# Mutating a nanobody against translation initiation factor IF-1

The target, IF-1 from Mycoplasmopsis synoviae: MAKDAIKLRAKVLEAYSMDDYLVELENKQQIKAKISGKMRVNRIRILPGDLVDVELSSYDLTKGRITYRHK

The starting nanobody: QVQLVESGGALVQPGGSLRLSCAASGFISSILQMRWYRQAPGKEREWVAAINVKGGKTTYEDSVKGRFTISRDDARNTVYLQMNSLKPEDTAVYYCAAITVERDDDSDRYSLYDHWGQGTQVTVSS

The predicted pose of the binder on its target:
């Protein structure tokens, strides 16, 4: 029926910790996002201002998972 | 391509009740969430309530919890806000909003869009 995961473009606004970030979606909505385990294993560093892909559940638009950092 | 039309705003006495409606039309299959916002004169627009299309989860701003109920009629693509125990501080223009998703061109990525109705005036006065 419906896609349960939605991949969106976002900009990182703040880092709360090594794993937790505040990101801004294209519609200006701000959500909390955690870095994916794959990115953590690959030691991807994320800074305010970076553009990222964030995956959200269509069931909960308040949280996301960062799955990719654009150069 | 999504249109929202609010209705039901009125003048009511404190303690009264009112039901607002928001009818959605156009490309409604793209709607992920419906929301109500309100804006009182001289204040910023504030979020009031939301309902997810999938799963039907509802959330509310603290000051309306227990008094307002958001609900959705899937068959009519209409969202309601039942407002009980109204107070003068609930006086505002109430806006319906929809969060839609569209897939980007030949991509596995999506974009989110906000759609807004025209607003409906609710006035609570003694």
């Amino acid at each position: 029926m419906a896609k349960d995961a939605i991949k969106l473009r976002a900009k990182v606004l703040e880092a709360y910790s090594m794993d937790d970030y505040l990101v801004e979606l294209e519609n200006k909505q701000q959500i909390k996002a955690k870095i994916s385990g794959k990115m953590r294993v690959n030691r991807i560093r994320i800074l305010p201002g970076d553009l990222v892909d964030v995956e959200l559940s269509s069931y909960d638009l308040t949280k996301g998972r960062i799955t990719y950092r654009h150069k | 391509q999504v249109q929202l039309v609010e209705s039901g705003g009125a003048l009511v006495q404190p303690g009264g009740s009112l039901r607002l409606s928001c009818a959605a039309s156009g490309f409604i299959s793209s709607i992920l969430q419906m929301r109500w916002y309100r804006q009182a004169p001289g204040k910023e627009r504030e979020w009031v309530a939301a309902i997810n299309v999938k799963g039907g989860k509802t959330t509310y701003e603290d000051s309306v919890k227990g008094r307002f109920t958001i609900s959705r009629d899937d068959a009519r693509n209409t969202v309601y806000l039942q407002m009980n125990s109204l107070k003068p501080e609930d006086t505002a223009v109430y806006y319906c909003a929809a969060i839609t998703v569209e897939r980007d061109d030949d991509s596995d990525r999506y974009s989110l869009y906000d759609h807004w109705g025209q607003g409906t005036q609710v006035t609570v006065s003694s």

Numbering is sequential along each chain, not by an antibody scheme. Target residues are labelled as such; all others belong to the binder.

The site combined nonpolar side chains (target Ile6, Leu8 and Leu61), basic ones (target Lys3, Lys7 and Arg9), a polar stretch (target Glu26, Asn27 and Gln29) and a loop bearing target Ser58 and Tyr59. All three binding loops, CDR1 to CDR3, reached it. Every structure and effect on binding described here was computed, not measured.

## 1. Positions 104, 111 and 113

The first design changed Asp104 to Tyr, Ser111 to Thr and Tyr113 to Thr in CDR3. Only Ser111 had made a steady contact, a hydrogen bond to target Glu26.

Computed binding went up slightly, making this the running best. Thr111 only grazed target Leu8 and Glu26, and the other two made no lasting contact. The benefit may have been indirect: Lys57 gained a salt bridge to target Asp60, and Arg109 switched its bridge from target Asp53 to Glu26.

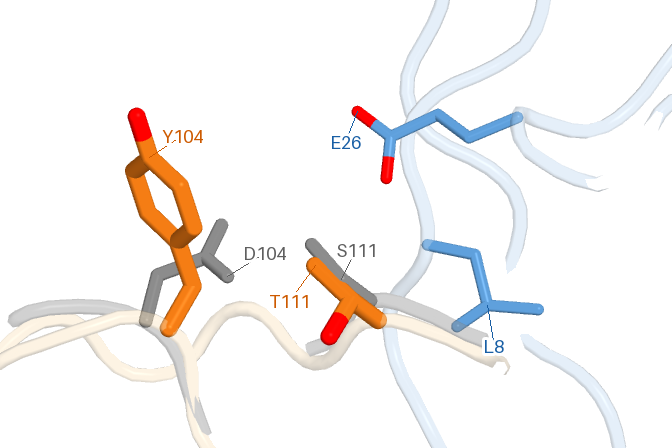
Ser111 to Thr and Asp104 to Tyr, with old side chains gray, new ones orange, and target Leu8 and Glu26 blue. Only one of the repeated predictions is pictured each time, with dashes for its possible hydrogen bonds; the text goes by what most predictions agree on, which may be fewer bonds.

## 2. Positions 32, 55 and 110

Leu32 to Trp, Gly55 to Met and Tyr110 to Asp came together. Leu32 had rested against target Ile6 and Leu61, and Gly55 had brushed target Tyr59. Tyr110 had lain against target Lys3 and Ile6, with a backbone hydrogen bond to target Lys7.

The design ranked lower and could not be placed reliably. Crowding at 32 or losing the ring at 110 were plausible causes, but neither was isolated.

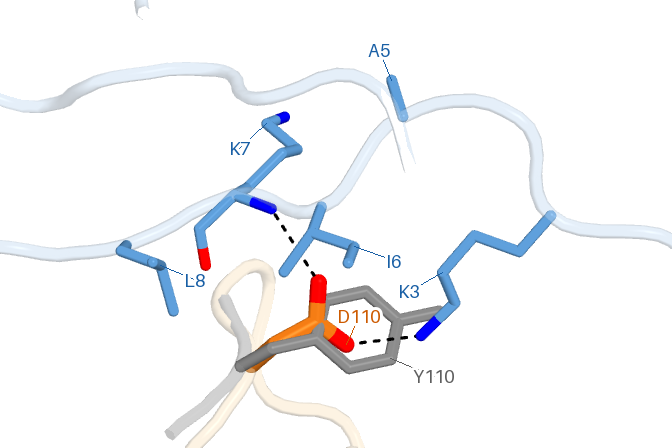
Tyr110 to Asp, with target Lys3, Ile6 and Lys7.

## 3. Position 109

Arg109 to Leu replaced a residue that bridged to target Glu26 but pressed against the like-charged target Arg9.

Computed binding held level, and the mutation was not kept. Leucine lay along target Lys7, Leu8 and Arg9, so relief from repulsion may have offset the lost salt bridge.

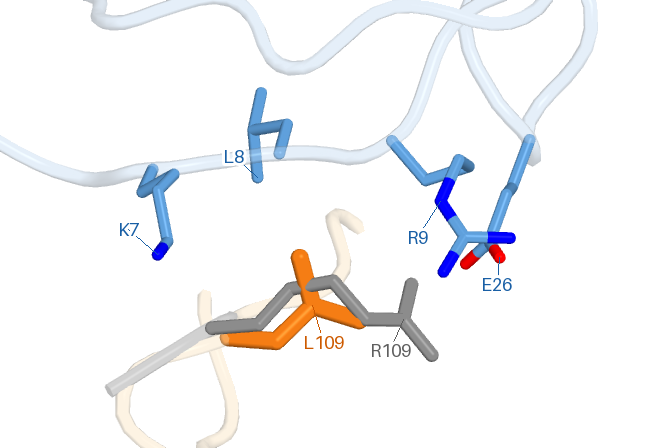
Arg109 to Leu, with target Lys7, Leu8, Arg9 and Glu26.

## 4. Positions 52, 101 and 109

Arg109 to Leu returned alongside Asn52 to Val and Val101 to Ile. Asn52 had hydrogen-bonded to the backbone of target Tyr59, and Val101 had touched target Met1 and Ile6.

This roughly tied with the running best, which stayed. Val52 met target Tyr59, Ile101 target Lys3 and Ile6, and Leu109 target Lys7 and Leu8. Nonpolar contact apparently compensated for lost polar bonds.

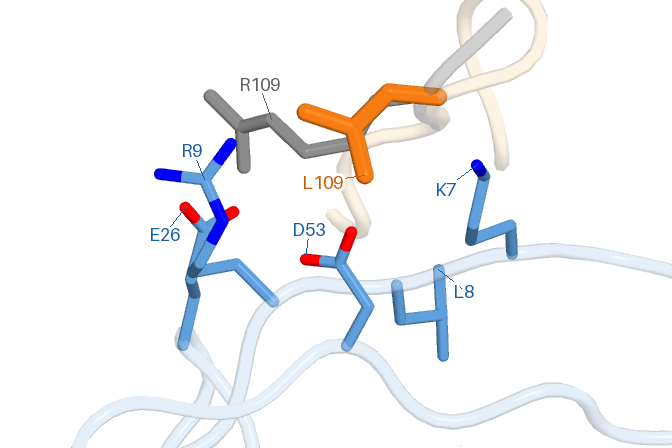
Arg109 to Leu, with target Lys7, Leu8, Arg9, Glu26 and Asp53.

## 5. Positions 101 and 111

Val101 to Met altered the contact with target Met1 and Ile6, while Thr111 to Tyr enlarged a residue skimming target Leu8 and Glu26.

The prediction hardly moved, and neither was retained. Met101 still touched target Ile6, and Tyr111 gained no firmer contact from its bulk.

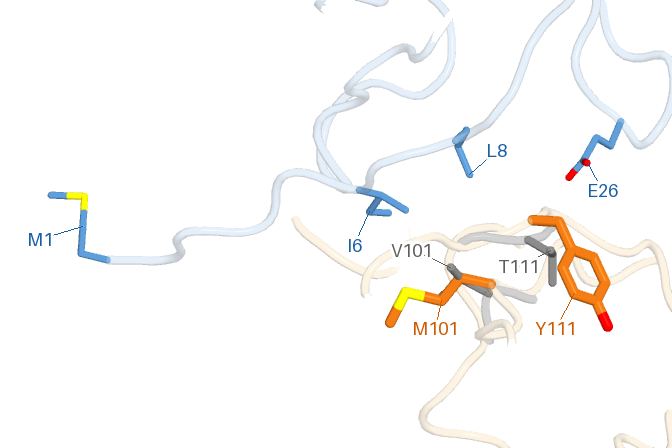
Val101 to Met and Thr111 to Tyr, with target Met1, Ile6, Leu8 and Glu26.

## 6. Positions 52, 54, 57 and 114

The mutations were Asn52 to His, Lys54 to Trp, Lys57 to Ser and Asp114 to His. The lysines had paired with target Asp4 and Asp60, while Asn52 and Asp114 had hydrogen-bonded to target Tyr59 and Asn27, respectively.

The modelled interface deteriorated. The nanobody sat differently, with His52 at the backbone of target Lys7, Trp54 on target Glu26 and Asn27, and His114 on target Ile6. Removing several polar anchors probably undid the original orientation.

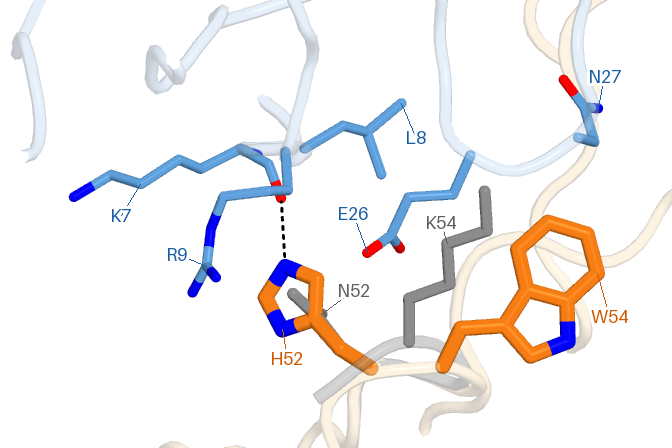
Lys54 to Trp and Asn52 to His, with the old binder laid onto the new pose beside target Lys7, Glu26 and Asn27.

## 7. Positions 32, 101, 109 and 112

This design combined Leu32 to Met, Val101 to Met, Arg109 to Trp and Leu112 to Trp. Between them, the originals had covered target Met1, Ile6, Leu8, Arg9 and Leu61.

It came out behind in the prediction, with no dependable binding arrangement. Perhaps this surface could not accommodate so much added bulk.

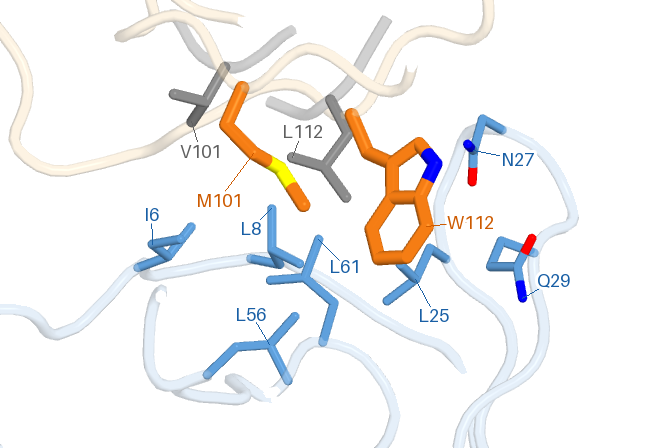
Leu112 to Trp and Val101 to Met, with target Ile6, Leu8, Asn27 and Leu61.

## 8. Positions 104 and 111

Tyr104 to Asp and Thr111 to Ser restored two starting residues. Tyr104 had lacked a steady partner, and Thr111 had only skimmed the target.

Computed binding went down. Arg109 returned from target Glu26 to Asp53, coming near the like-charged target Lys7. This suggested that Tyr104, Thr111 or both had contributed indirectly in design 1.

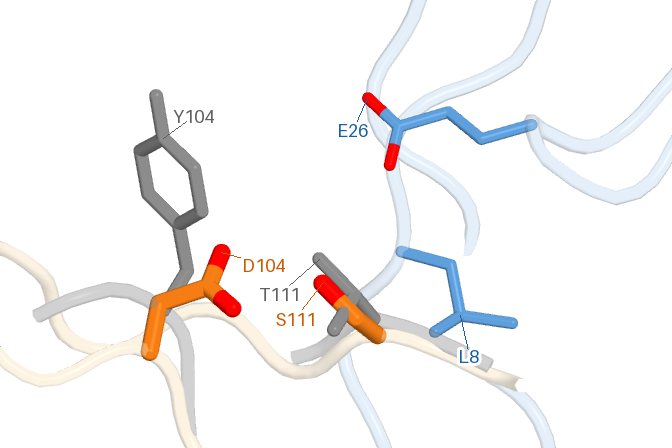
Thr111 to Ser and Tyr104 to Asp, with target Leu8 and Glu26.

## 9. Positions 52, 101, 109 and 113

Next came Asn52 to Ala, Val101 to Ile, Arg109 to Asp and Thr113 to Lys. Partners of the first three had included target Tyr59, Ile6 and Glu26, respectively; Thr113 had no steady one.

The design ranked far lower, and its placement was uncertain. Unlike the replacements in design 4, alanine and aspartate may have offered too little packing to repay the lost bonds.

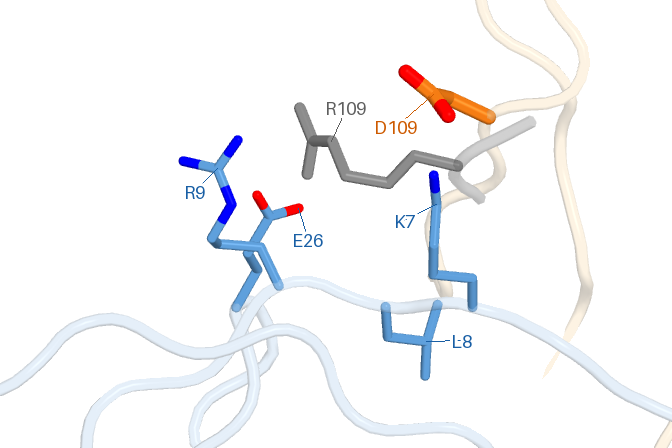
Arg109 to Asp, with target Lys7, Leu8, Arg9 and Glu26.

## 10. Positions 32, 54 and 108

Leu32 to Val shortened a residue touching target Ile6 and Leu61. Lys54 to Gln and Asp108 to Gln neutralized the partners of target Asp4 and Lys7.

Computed binding fell sharply, leaving no trustworthy geometry. Losing two salt bridges was a likely cause, though the smaller valine could have contributed.

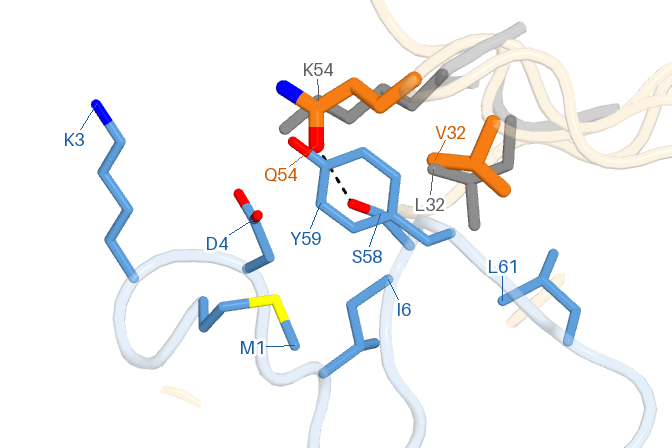
Lys54 to Gln and Leu32 to Val, with target Asp4, Ile6, Tyr59 and Leu61.

## 11. Position 114

Asp114 to His, now alone, replaced a hydrogen-bond partner of target Asn27.

It was expected to hurt greatly, and no convincing complex emerged. The bond to target Asn27 probably depended on a compact acceptor that histidine's larger ring could not mimic.

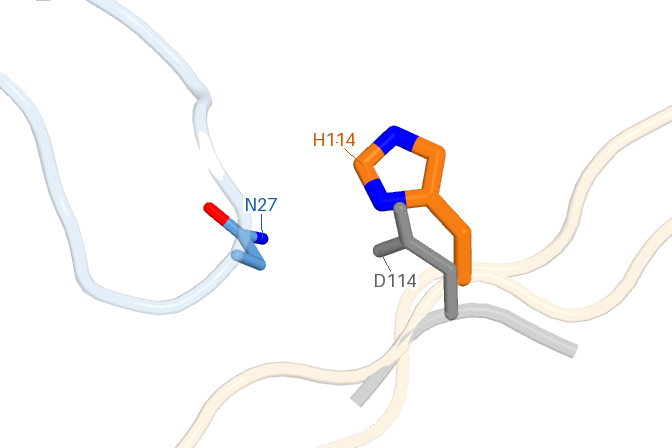
Asp114 to His, with target Asn27.

## 12. Position 28

Ile28 to Thr changed a CDR1 residue without a steady target contact.

The ranking was essentially unchanged, and the running best stood. Threonine found no partner either, as might be expected outside the interface.

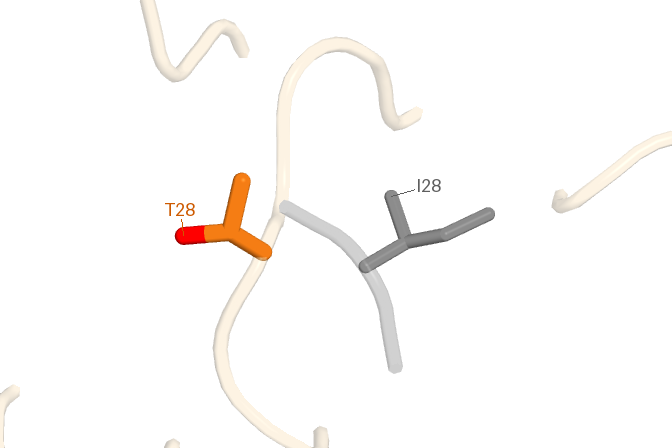
Ile28 to Thr, with the old binder laid onto the new pose and no target residue near enough to draw.

## 13. Positions 33 and 109

Gln33 to Asp was paired with Arg109 to Leu. Gln33 had leaned on target Leu61, and Arg109 had engaged target Arg9 and Glu26.

The modelled interface improved greatly, giving a new running best. Asp33 still touched target Leu61, and Leu109 met target Lys7. Asn52 added a hydrogen bond to the backbone of target Ser58 and contact with target Tyr59, while Ile99 reached target Leu61.

Because Leu109 alone had been neutral, the gain pointed to Asp33, possibly in cooperation with it. Asp33's own contacts did not explain this; its shorter side chain may have let neighbours settle closer.

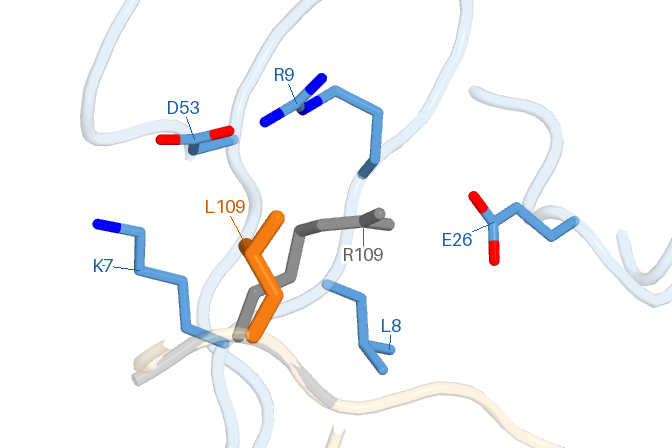
Arg109 to Leu, with target Lys7, Leu8, Arg9, Glu26 and Asp53.

## 14. Position 55

Gly55 to Val added a side chain where the binder brushed target Tyr59.

Computed binding stayed about the same, so glycine remained. Valine packed against target Tyr59, but Arg35 lost its hydrogen bond to target Gln29, perhaps cancelling the benefit.

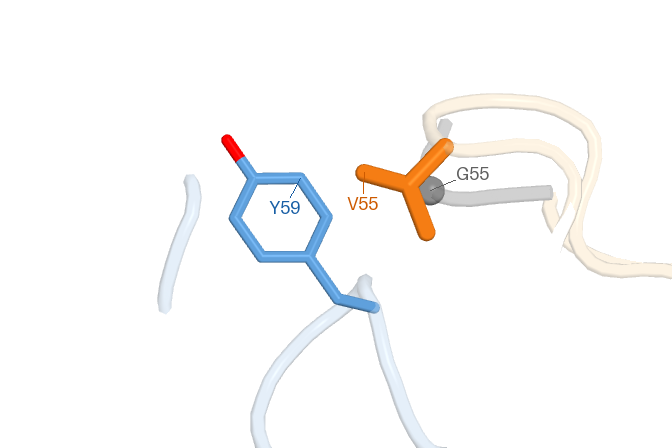
Gly55 to Val, with target Tyr59.

## 15. Position 111

Thr111 to Lys replaced a residue that by now hydrogen-bonded to target Glu26.

The design came out slightly ahead in the prediction and became the running best. Lys111 only grazed target Leu8 and Glu26, while Leu109 gained contact with target Arg9. Loose attraction to the target glutamate may have helped.

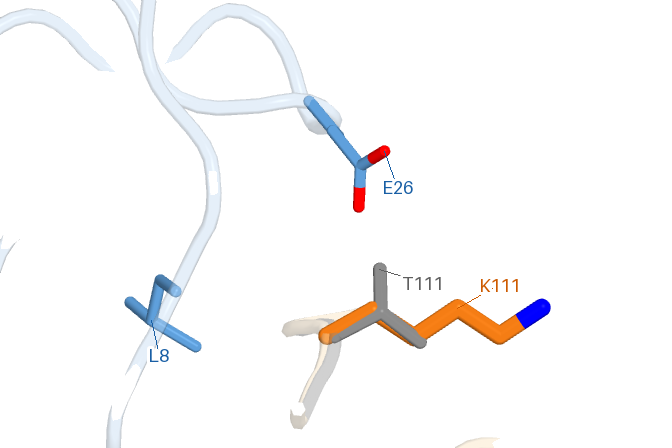
Thr111 to Lys, with target Leu8 and Glu26.

## 16. Positions 33, 52, 54 and 104

Asp33 to Glu, Asn52 to Ile, Lys54 to Arg and Tyr104 to Arg were combined. The first three had together contacted target Asp4, Ser58, Tyr59 and Leu61; Tyr104 had come to hydrogen-bond with target Glu26.

The design ranked about level and was set aside. Glu33 stayed on target Leu61, and Ile52 traded hydrogen bonds for packing. Arg54 kept the bridge to target Asp4 and added hydrogen bonds, while Arg104 paired with target Glu26 but approached target Arg9. Gains and costs seemingly balanced.

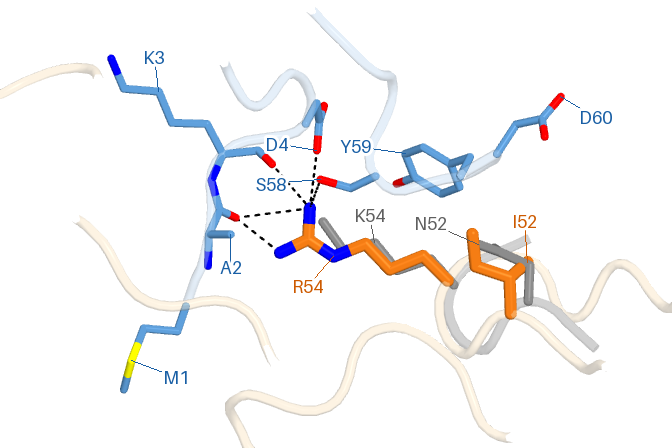
Lys54 to Arg and Asn52 to Ile, with target Asp4, Ser58, Tyr59 and Asp60.

## 17. Positions 105, 106, 107 and 111

Asp105 to Pro, Asp106 to Gly and Ser107 to Thr altered a stretch lacking steady contacts. Lys111 to Thr reverted the residue skimming target Leu8 and Glu26.

Computed binding rose slightly, and all four were kept. Thr111 regained its hydrogen bond to target Glu26, while the others still had no partner. Since lysine had earlier edged out threonine, the gain may have come from a reshaped loop.

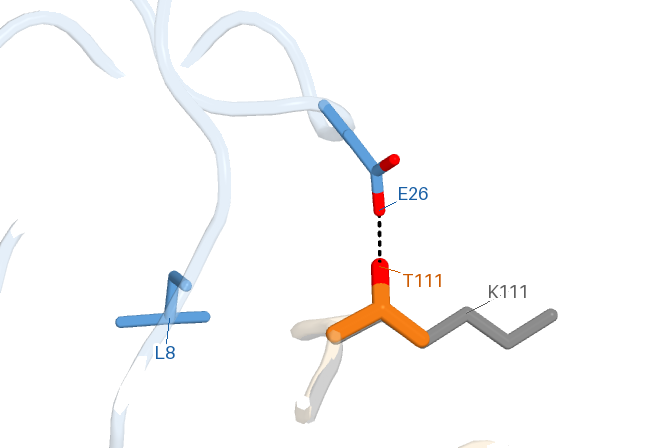
Lys111 to Thr, with target Leu8 and Glu26.

## What the predictions favor

Design 17 was the best overall, ranking far above the start with a confidently predicted interface.

Its sequence: QVQLVESGGALVQPGGSLRLSCAASGFISSILDMRWYRQAPGKEREWVAAINVKGGKTTYEDSVKGRFTISRDDARNTVYLQMNSLKPEDTAVYYCAAITVERYPGTDLYTLTDHWGQGTQVTVSS

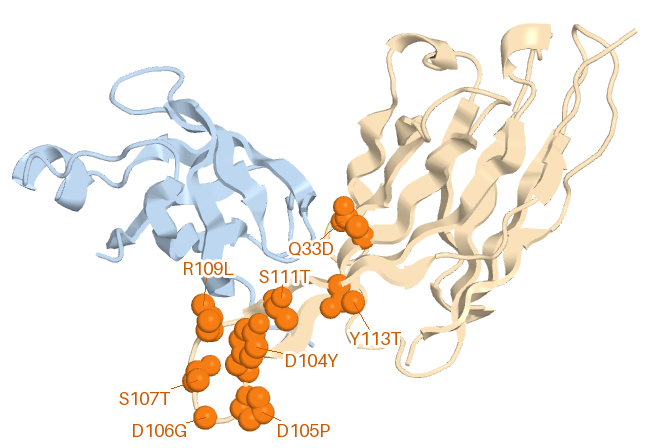
The final complex, with the target pale blue, the binder pale orange and side chains differing from the start as orange spheres.

The predictions favor nonpolar cover for target Ile6, Leu8 and Leu61, supplied by Leu32, Ile99, Val101, Leu109, Tyr110 and Leu112. The largest gain came from a short acidic residue at 33 together with leucine at 109.

Around that core, they favor matched polar partners. Asp114 opposite target Asn27 has the clearest support. Grouped mutations also suggest keeping a positive residue at 54 for target Asp4 and an acid at 108 for target Lys7. Position 52 can use hydrogen bonding or branched nonpolar packing at target Tyr59, while Tyr104 and Thr111 offer hydrogen bonds to target Glu26.

The predictions argue against histidine at 114 and, less certainly, against removing several salt bridges at once, crowding the interface with tryptophans, or placing aspartate at 109 or 110.